Designing a Minibinder for an Acyl Carrier Protein

A glycine, with no side chain to shield its backbone, sits in a loop on the acidic surface of an acyl carrier protein from Eubacteriales. This protein is our target, and the starting design is an 88-residue minibinder modelled across that loop and the nearby helices.

Target: MIQVIKKLLGEYTGVDYWTIHGDMHLEDDLMLDENDVYDILNDIEEYFGVQFEEEGTEIIYVEDLIAYVKKEL

Starting design: STLRGKRMRAQRKMFAAMVKDTKRKNPGAPITEAMFDGFSEAEIKKILSGYLPRLYPEYLREDAADEAQLGPLTAAEKHERRVARRQQ

Predicted complex (target, then binder):
């Protein structure tokens, strides 16, 4: 699960996935905007065959994204 | 709007941040943001993937120094201080 998320982040950021760390800031370190995060979440839903329901959760750091997906799976 | 387009936009921004960081540490460094246009996507990926692993240990050292002086900081406070240092 974590490796899938980092590989998707790698595809959107254009860096090798193993260089991505949990405390990196999605916007300021990885240059991803809110729309990119929505697209990444959609890709994760498709990969796992689920539909995320939680709204209003702030996803700011890579670790927030991992925690969000872990909770929804 | 395409994945490739999003990736190039992210890479451009990250390359610009790397150039700023490099010039802050070495004002005479012969690197510019415009050099991004002279590299292929694969070359940019290699450059940025070499840069990120050097940057992160610096953040850890800076955070430790701040917490020694100020006491425990939240992730948001740490991030704000990192941003402020990079703008000076």
């Amino acid at each position: 699960m974590i490796q899938v998320i980092k590989k998707l982040l790698g595809e959107y950021t254009g860096v090798d996935y193993w260089t991505i760390h949990g405390d990196m800031h999605l916007e300021d370190d990885l240059m991803l905007d809110e729309n990119d995060v929505y697209d990444i979440l959609n890709d994760i839903e498709e990969y796992f065959g689920v539909q995320f329901e939680e709204e209003g959760t702030e996803i700011i750091y890579v670790e927030d994204l991992i925690a969000y997906v872990k909770k929804e799976l | 709007s395409t994945l490739r387009g999003k990736r190039m936009r992210a890479q451009r921004k990250m390359f610009a941040a790397m150039v700023k960081d490099t010039k802050r540490k070495n004002p005479g460094a012969p690197i510019t943001e415009a050099m991004f246009d002279g590299f292929s996507e694969a070359e940019i990926k290699k450059i940025l993937s070499g840069y990120l692993p050097r940057l992160y240990p610096e953040y850890l050292r800076e955070d430790a120094a701040d917490e020694a002086q100020l006491g425990p900081l939240t992730a948001a406070e740490k991030h704000e201080r990192r941003v402020a240092r990079r703008q000076q």

All structures and outcomes here are computed, not measured. Each variant is made from the current lead, the best design so far, and compared with it. Residues belong to the binder unless marked as the target's.

Variant 1. Changing Lys45 to Asp, in helix 3, is predicted to reduce affinity greatly. The lysine lies along target Gly14, Val15 and Asp16 and forms a salt bridge with the last of these. Aspartate keeps no steady contact, and Gln11 also loses its hold on target Gly14. A short, negative side chain probably cannot cover this loop and is repelled by its former partner.

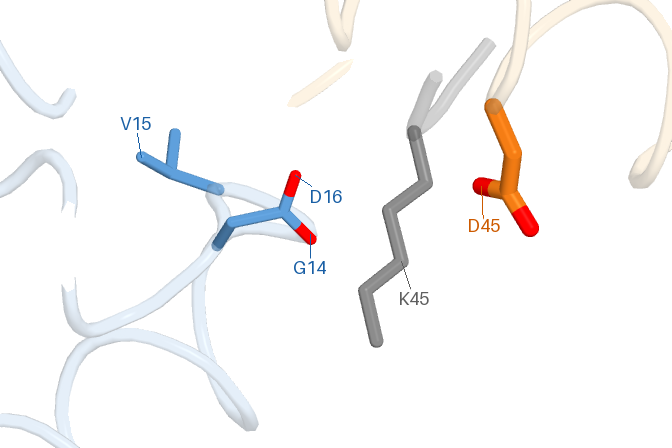
Lys45 to Asp beside target Gly14, Val15 and Asp16, with the old side chain gray, the new one orange and target residues blue. Here and below, any dashes link polar atoms that lie close in one sampled model; the text counts only contacts that most of the models share.

Variant 2. With Leu48 changed to Phe, in helix 3, the design is expected to be a much weaker binder. Both side chains touch target Val15, but with the ring in place, Lys45 loses its packing against target Gly14 and Val15, and Ser49 loses its hydrogen bond to the backbone of target Asp16. The extra bulk seems to unsettle its neighbors.

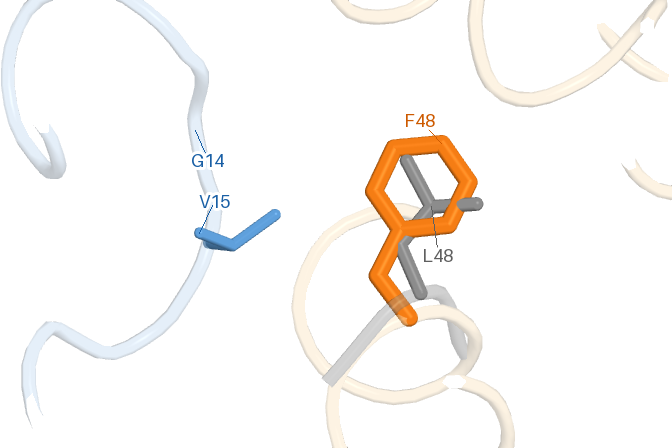
Leu48 to Phe, with target Gly14 and Val15.

Variant 3. When Gly5 in helix 1 becomes Ser, predicted binding appears unaffected. Neither residue makes steady contact with the target. Elsewhere, Arg9 gains a salt bridge to target Asp33 while Leu3 slips off target Glu11. The starting design remains the current lead.

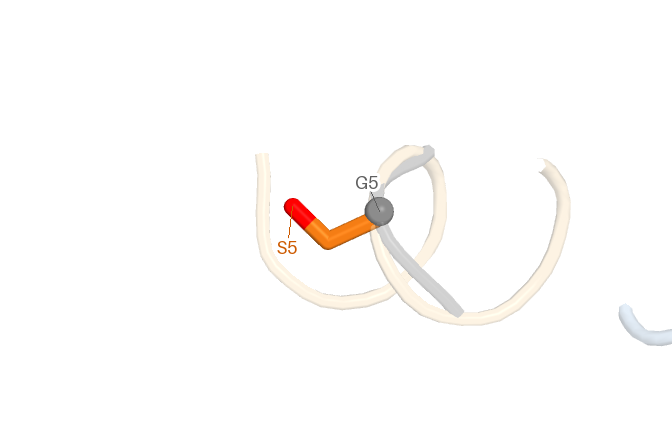
Gly5 to Ser, with no target residue near enough to draw.

Variant 4. Gln11 to Phe, in helix 1, is computed to be a strongly affinity-reducing change. Glutamine rests against target Gly14 and hydrogen-bonds to its backbone. Phenylalanine cannot make that bond and may be too bulky for so close an approach. The variant has no reliable modelled pose, so its new contacts are unknown.

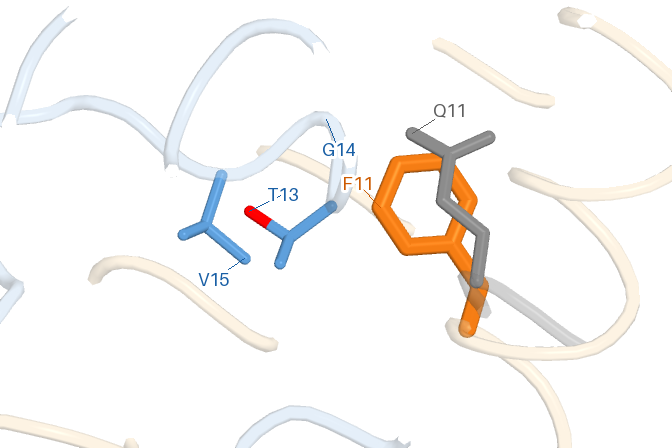
Gln11 to Phe, with target Thr13, Gly14 and Val15.

Variant 5. Changing Leu3 to Phe, in helix 1, gives a far weaker predicted binder. Leucine touches target Glu11 and Tyr12, whereas phenylalanine touches only the tyrosine. Arg7 also loses its hydrogen bond to the backbone of target Glu11, suggesting that the ring disturbs the seating of this end of the helix.

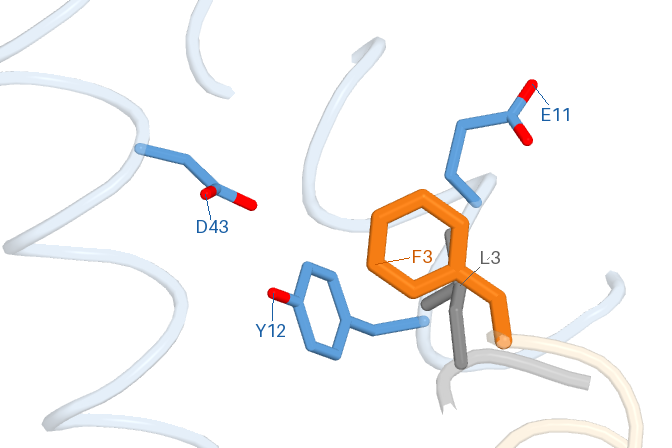
Leu3 to Phe, with target Glu11, Tyr12 and Asp43.

Variant 6. With Arg9 changed to Ile, in helix 1, modelled binding appears much the same. Arginine only grazes target Asp36, and isoleucine makes no lasting contact. Even on an acidic target, a positive charge seems to add little when it lacks a steady partner. The change is not kept.

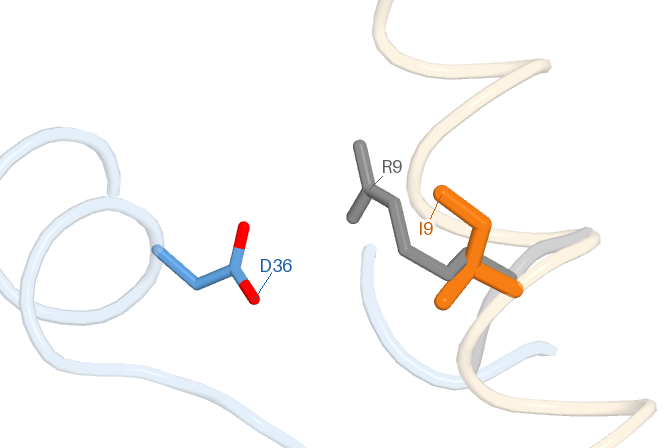
Arg9 to Ile, with target Asp36.

Variant 7. Leu3 to Val is predicted to be roughly affinity-neutral and is not carried forward. Like phenylalanine, valine keeps target Tyr12 and gives up target Glu11, so that lost contact alone is unlikely to explain variant 5. Here Arg7 retains its backbone hydrogen bond, Lys6 gains packing against target Asp36, and Arg9 pairs with target Asp33. The position appears to accept a smaller aliphatic group more readily than a ring.

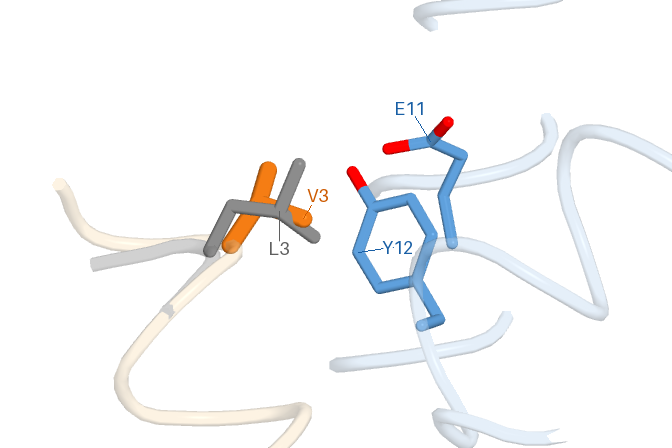
Leu3 to Val, with target Glu11 and Tyr12.

Variant 8. Changing Ala10 to Gly, in helix 1, yields a weaker predicted binder. The alanine methyl group sits against target Thr13, while glycine merely brushes target Met31. Arg7 picks up the threonine contact, but both it and Lys6 stop packing against target Tyr12. Removing the methyl probably leaves a gap, and glycine may also loosen the helix.

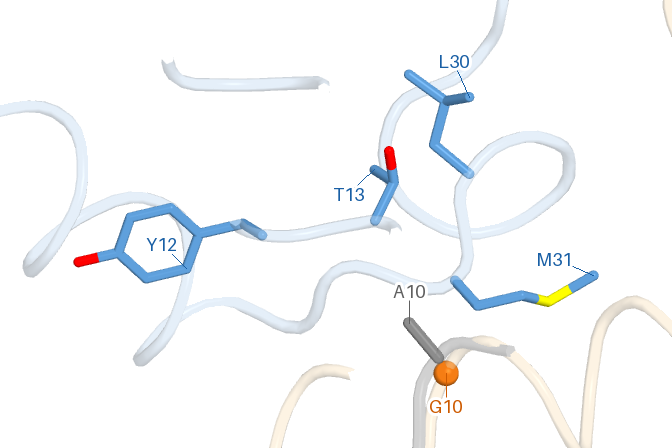
Ala10 to Gly, with target Tyr12, Thr13, Leu30 and Met31.

Variant 9. When Leu48 becomes Lys, predicted binding appears sharply diminished. Leucine offers a nonpolar partner to target Val15, whereas lysine would bring a charge that is costly to bury there. This remains an inference, because the complex cannot be modelled with confidence.

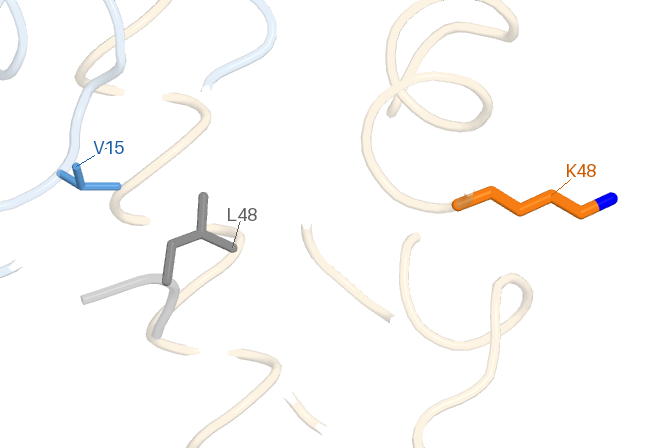
Leu48 to Lys, laid onto the earlier design's pose, with target Val15.

Variant 10. Arg7 to His, in helix 1, is expected to lower affinity severely. Arginine hydrogen-bonds to the backbone of target Glu11 and lies against target Tyr12 and Gly14. Histidine keeps the bond and the tyrosine contact, but packs against the glutamate instead of the glycine. Lys6 meanwhile trades its salt bridges with target Asp36 and Asp39 for one with target Asp43. Arginine's reach and charge probably matter beyond its hydrogen bond.

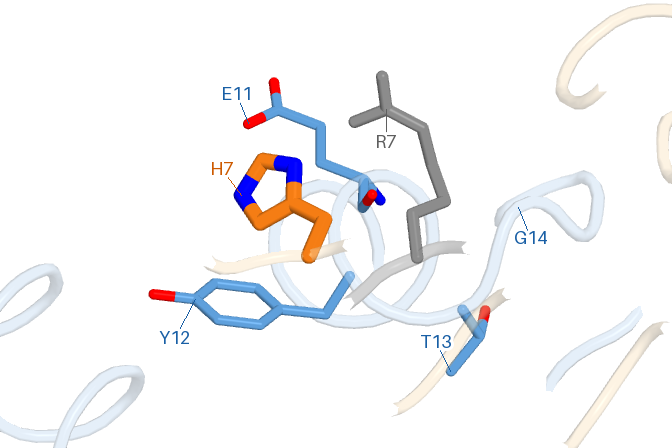
Arg7 to His, with target Glu11, Tyr12, Thr13 and Gly14.

Variant 11. Changing Ser49 to Arg, in helix 3, makes a much weaker binder by prediction. Serine fits closely against target Asp16, hydrogen-bonding to both its backbone and its side chain. No dependable pose emerges with arginine. Its charge complements the aspartate, but it is probably too large for the space.

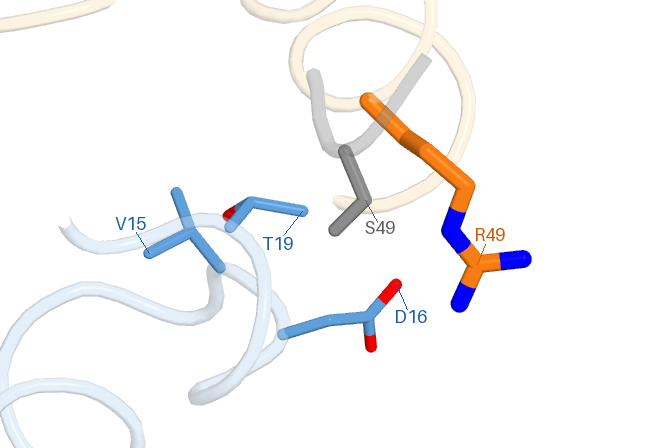
Ser49 to Arg, with target Val15, Asp16 and Thr19.

Variant 12. With Leu48 changed to Gln, computed binding appears greatly diminished, and the pose is again uncertain. Glutamine is uncharged and near leucine in size, yet offers a polar amide to target Val15. Together with the phenylalanine and lysine results, this suggests that position 48 needs both nonpolar character and a suitable shape.

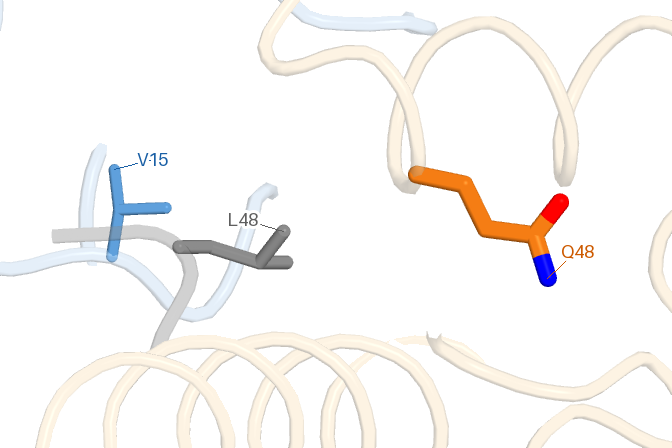
Leu48 to Gln, laid onto the earlier design's pose, with target Val15.

Variant 13. Leu52 to Thr, in helix 3, is a predicted affinity-reducing change. Leucine spans target Val15 and Thr19, while the shorter threonine only skims target Thr19 and Met24. The binder shifts, so that Lys6 loses target Tyr12 and its salt bridge to target Asp36. New backbone hydrogen bonds from Gln11 and Lys13 apparently do not make up for the lost packing.

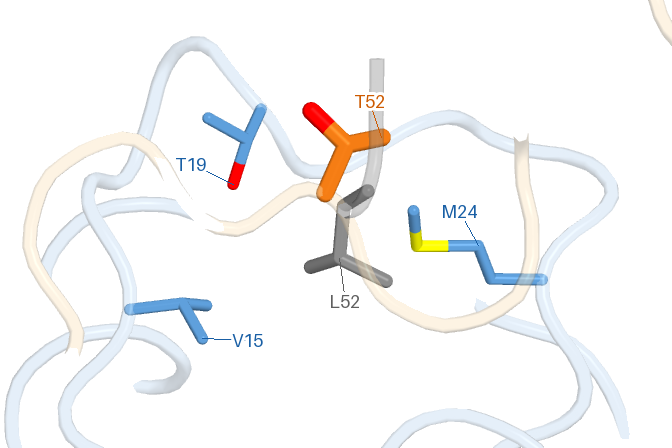
Leu52 to Thr, with target Val15, Thr19 and Met24.

Variant 14. Changing Ala76 to Asp, in helix 4, gives a stronger predicted binder. Alanine scarcely reaches target Tyr61, but aspartate forms a hydrogen bond with it, which plausibly explains the gain. Elsewhere, Met14 exchanges its contact with target Leu30 for contacts with target Thr13 and Met31. This variant becomes the current lead.

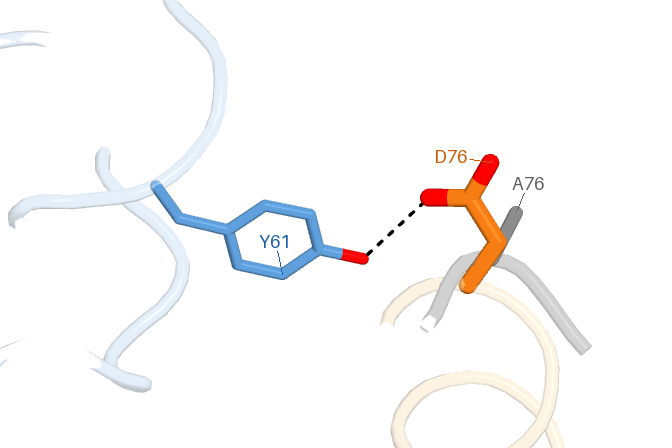
Ala76 to Asp, with target Tyr61.

Variant 15. When the new Asp76 becomes Asn, predicted binding appears enhanced. The hydrogen bond to target Tyr61 persists, and Met14 returns from target Thr13 to target Leu30, although Tyr56 loses contact with target Met24. The neutral amide may preserve the useful bond while removing a negative charge near an acidic surface. Asn76 is carried forward in the current lead.

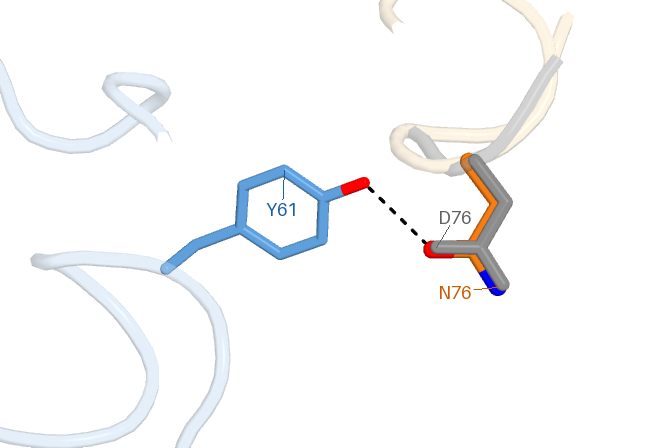
Asp76 to Asn, with target Tyr61.

Variant 16. Pro53 to Ala, in helix 3, is computed to be an affinity-enhancing change. Proline touches target Thr19, whereas alanine has no steady contact, and Leu48 also loses its packing against target Val15. Farther along the helix, however, Tyr56 regains target Met24, and Tyr59 now packs against and hydrogen-bonds to target Asp29. Removing proline may let the helix settle into a better position. The change is kept.

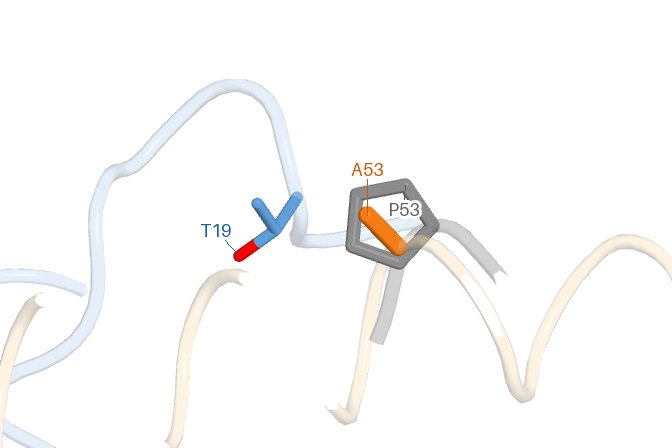
Pro53 to Ala, with target Thr19.

The best design overall combines Pro53 to Ala with Ala76 to Asn. It is predicted to bind far better than the starting design, and its interface is modelled with confidence.

Final design: STLRGKRMRAQRKMFAAMVKDTKRKNPGAPITEAMFDGFSEAEIKKILSGYLARLYPEYLREDAADEAQLGPLTANEKHERRVARRQQ

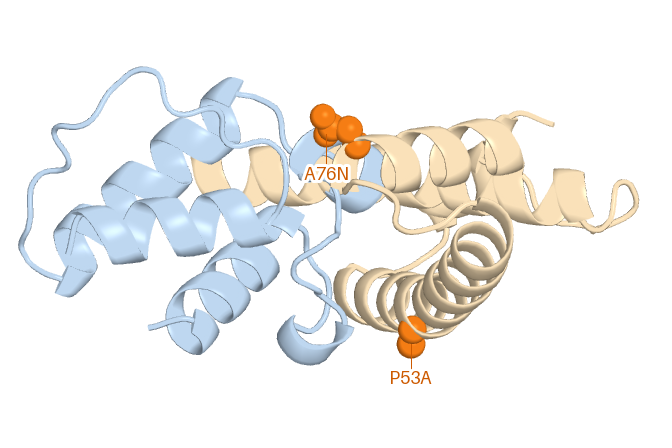
The final complex, with the target pale blue, the binder pale orange and the side chains that differ from the start as orange spheres.

The predictions favor a binder that fits closely around the target loop from Gly14 to Asp16. On helix 1, this means a modest aliphatic residue at position 3, a long, positive Arg7, a methyl group at position 10 and a hydrogen-bonding Gln11. Lys6 pairs with target Asp36 and Asp39, while positions 5 and 9 tolerate the changes tried.

On helix 3, the models favor a positive Lys45 and a small, polar Ser49 at target Asp16, Leu52 against target Val15, and alanine over proline at position 53. Leucine is also preferred at position 48, although its direct contact is absent from the final model. Helix 4 does best with a neutral hydrogen-bonding residue at position 76, facing target Tyr61. Tyr56, Tyr59, His79 and Arg82 bond to target Asp23, Asp28 and Asp29 in the final model, but none is tested by a change of its own.

The predictions argue against bulky replacements at positions 3, 11, 48 and 49, polar ones at 48 and 52, histidine at 7, glycine at 10 and an acid at 45. Acidic as this target is, added positive charge is not favored where the fit calls for a small or nonpolar side chain.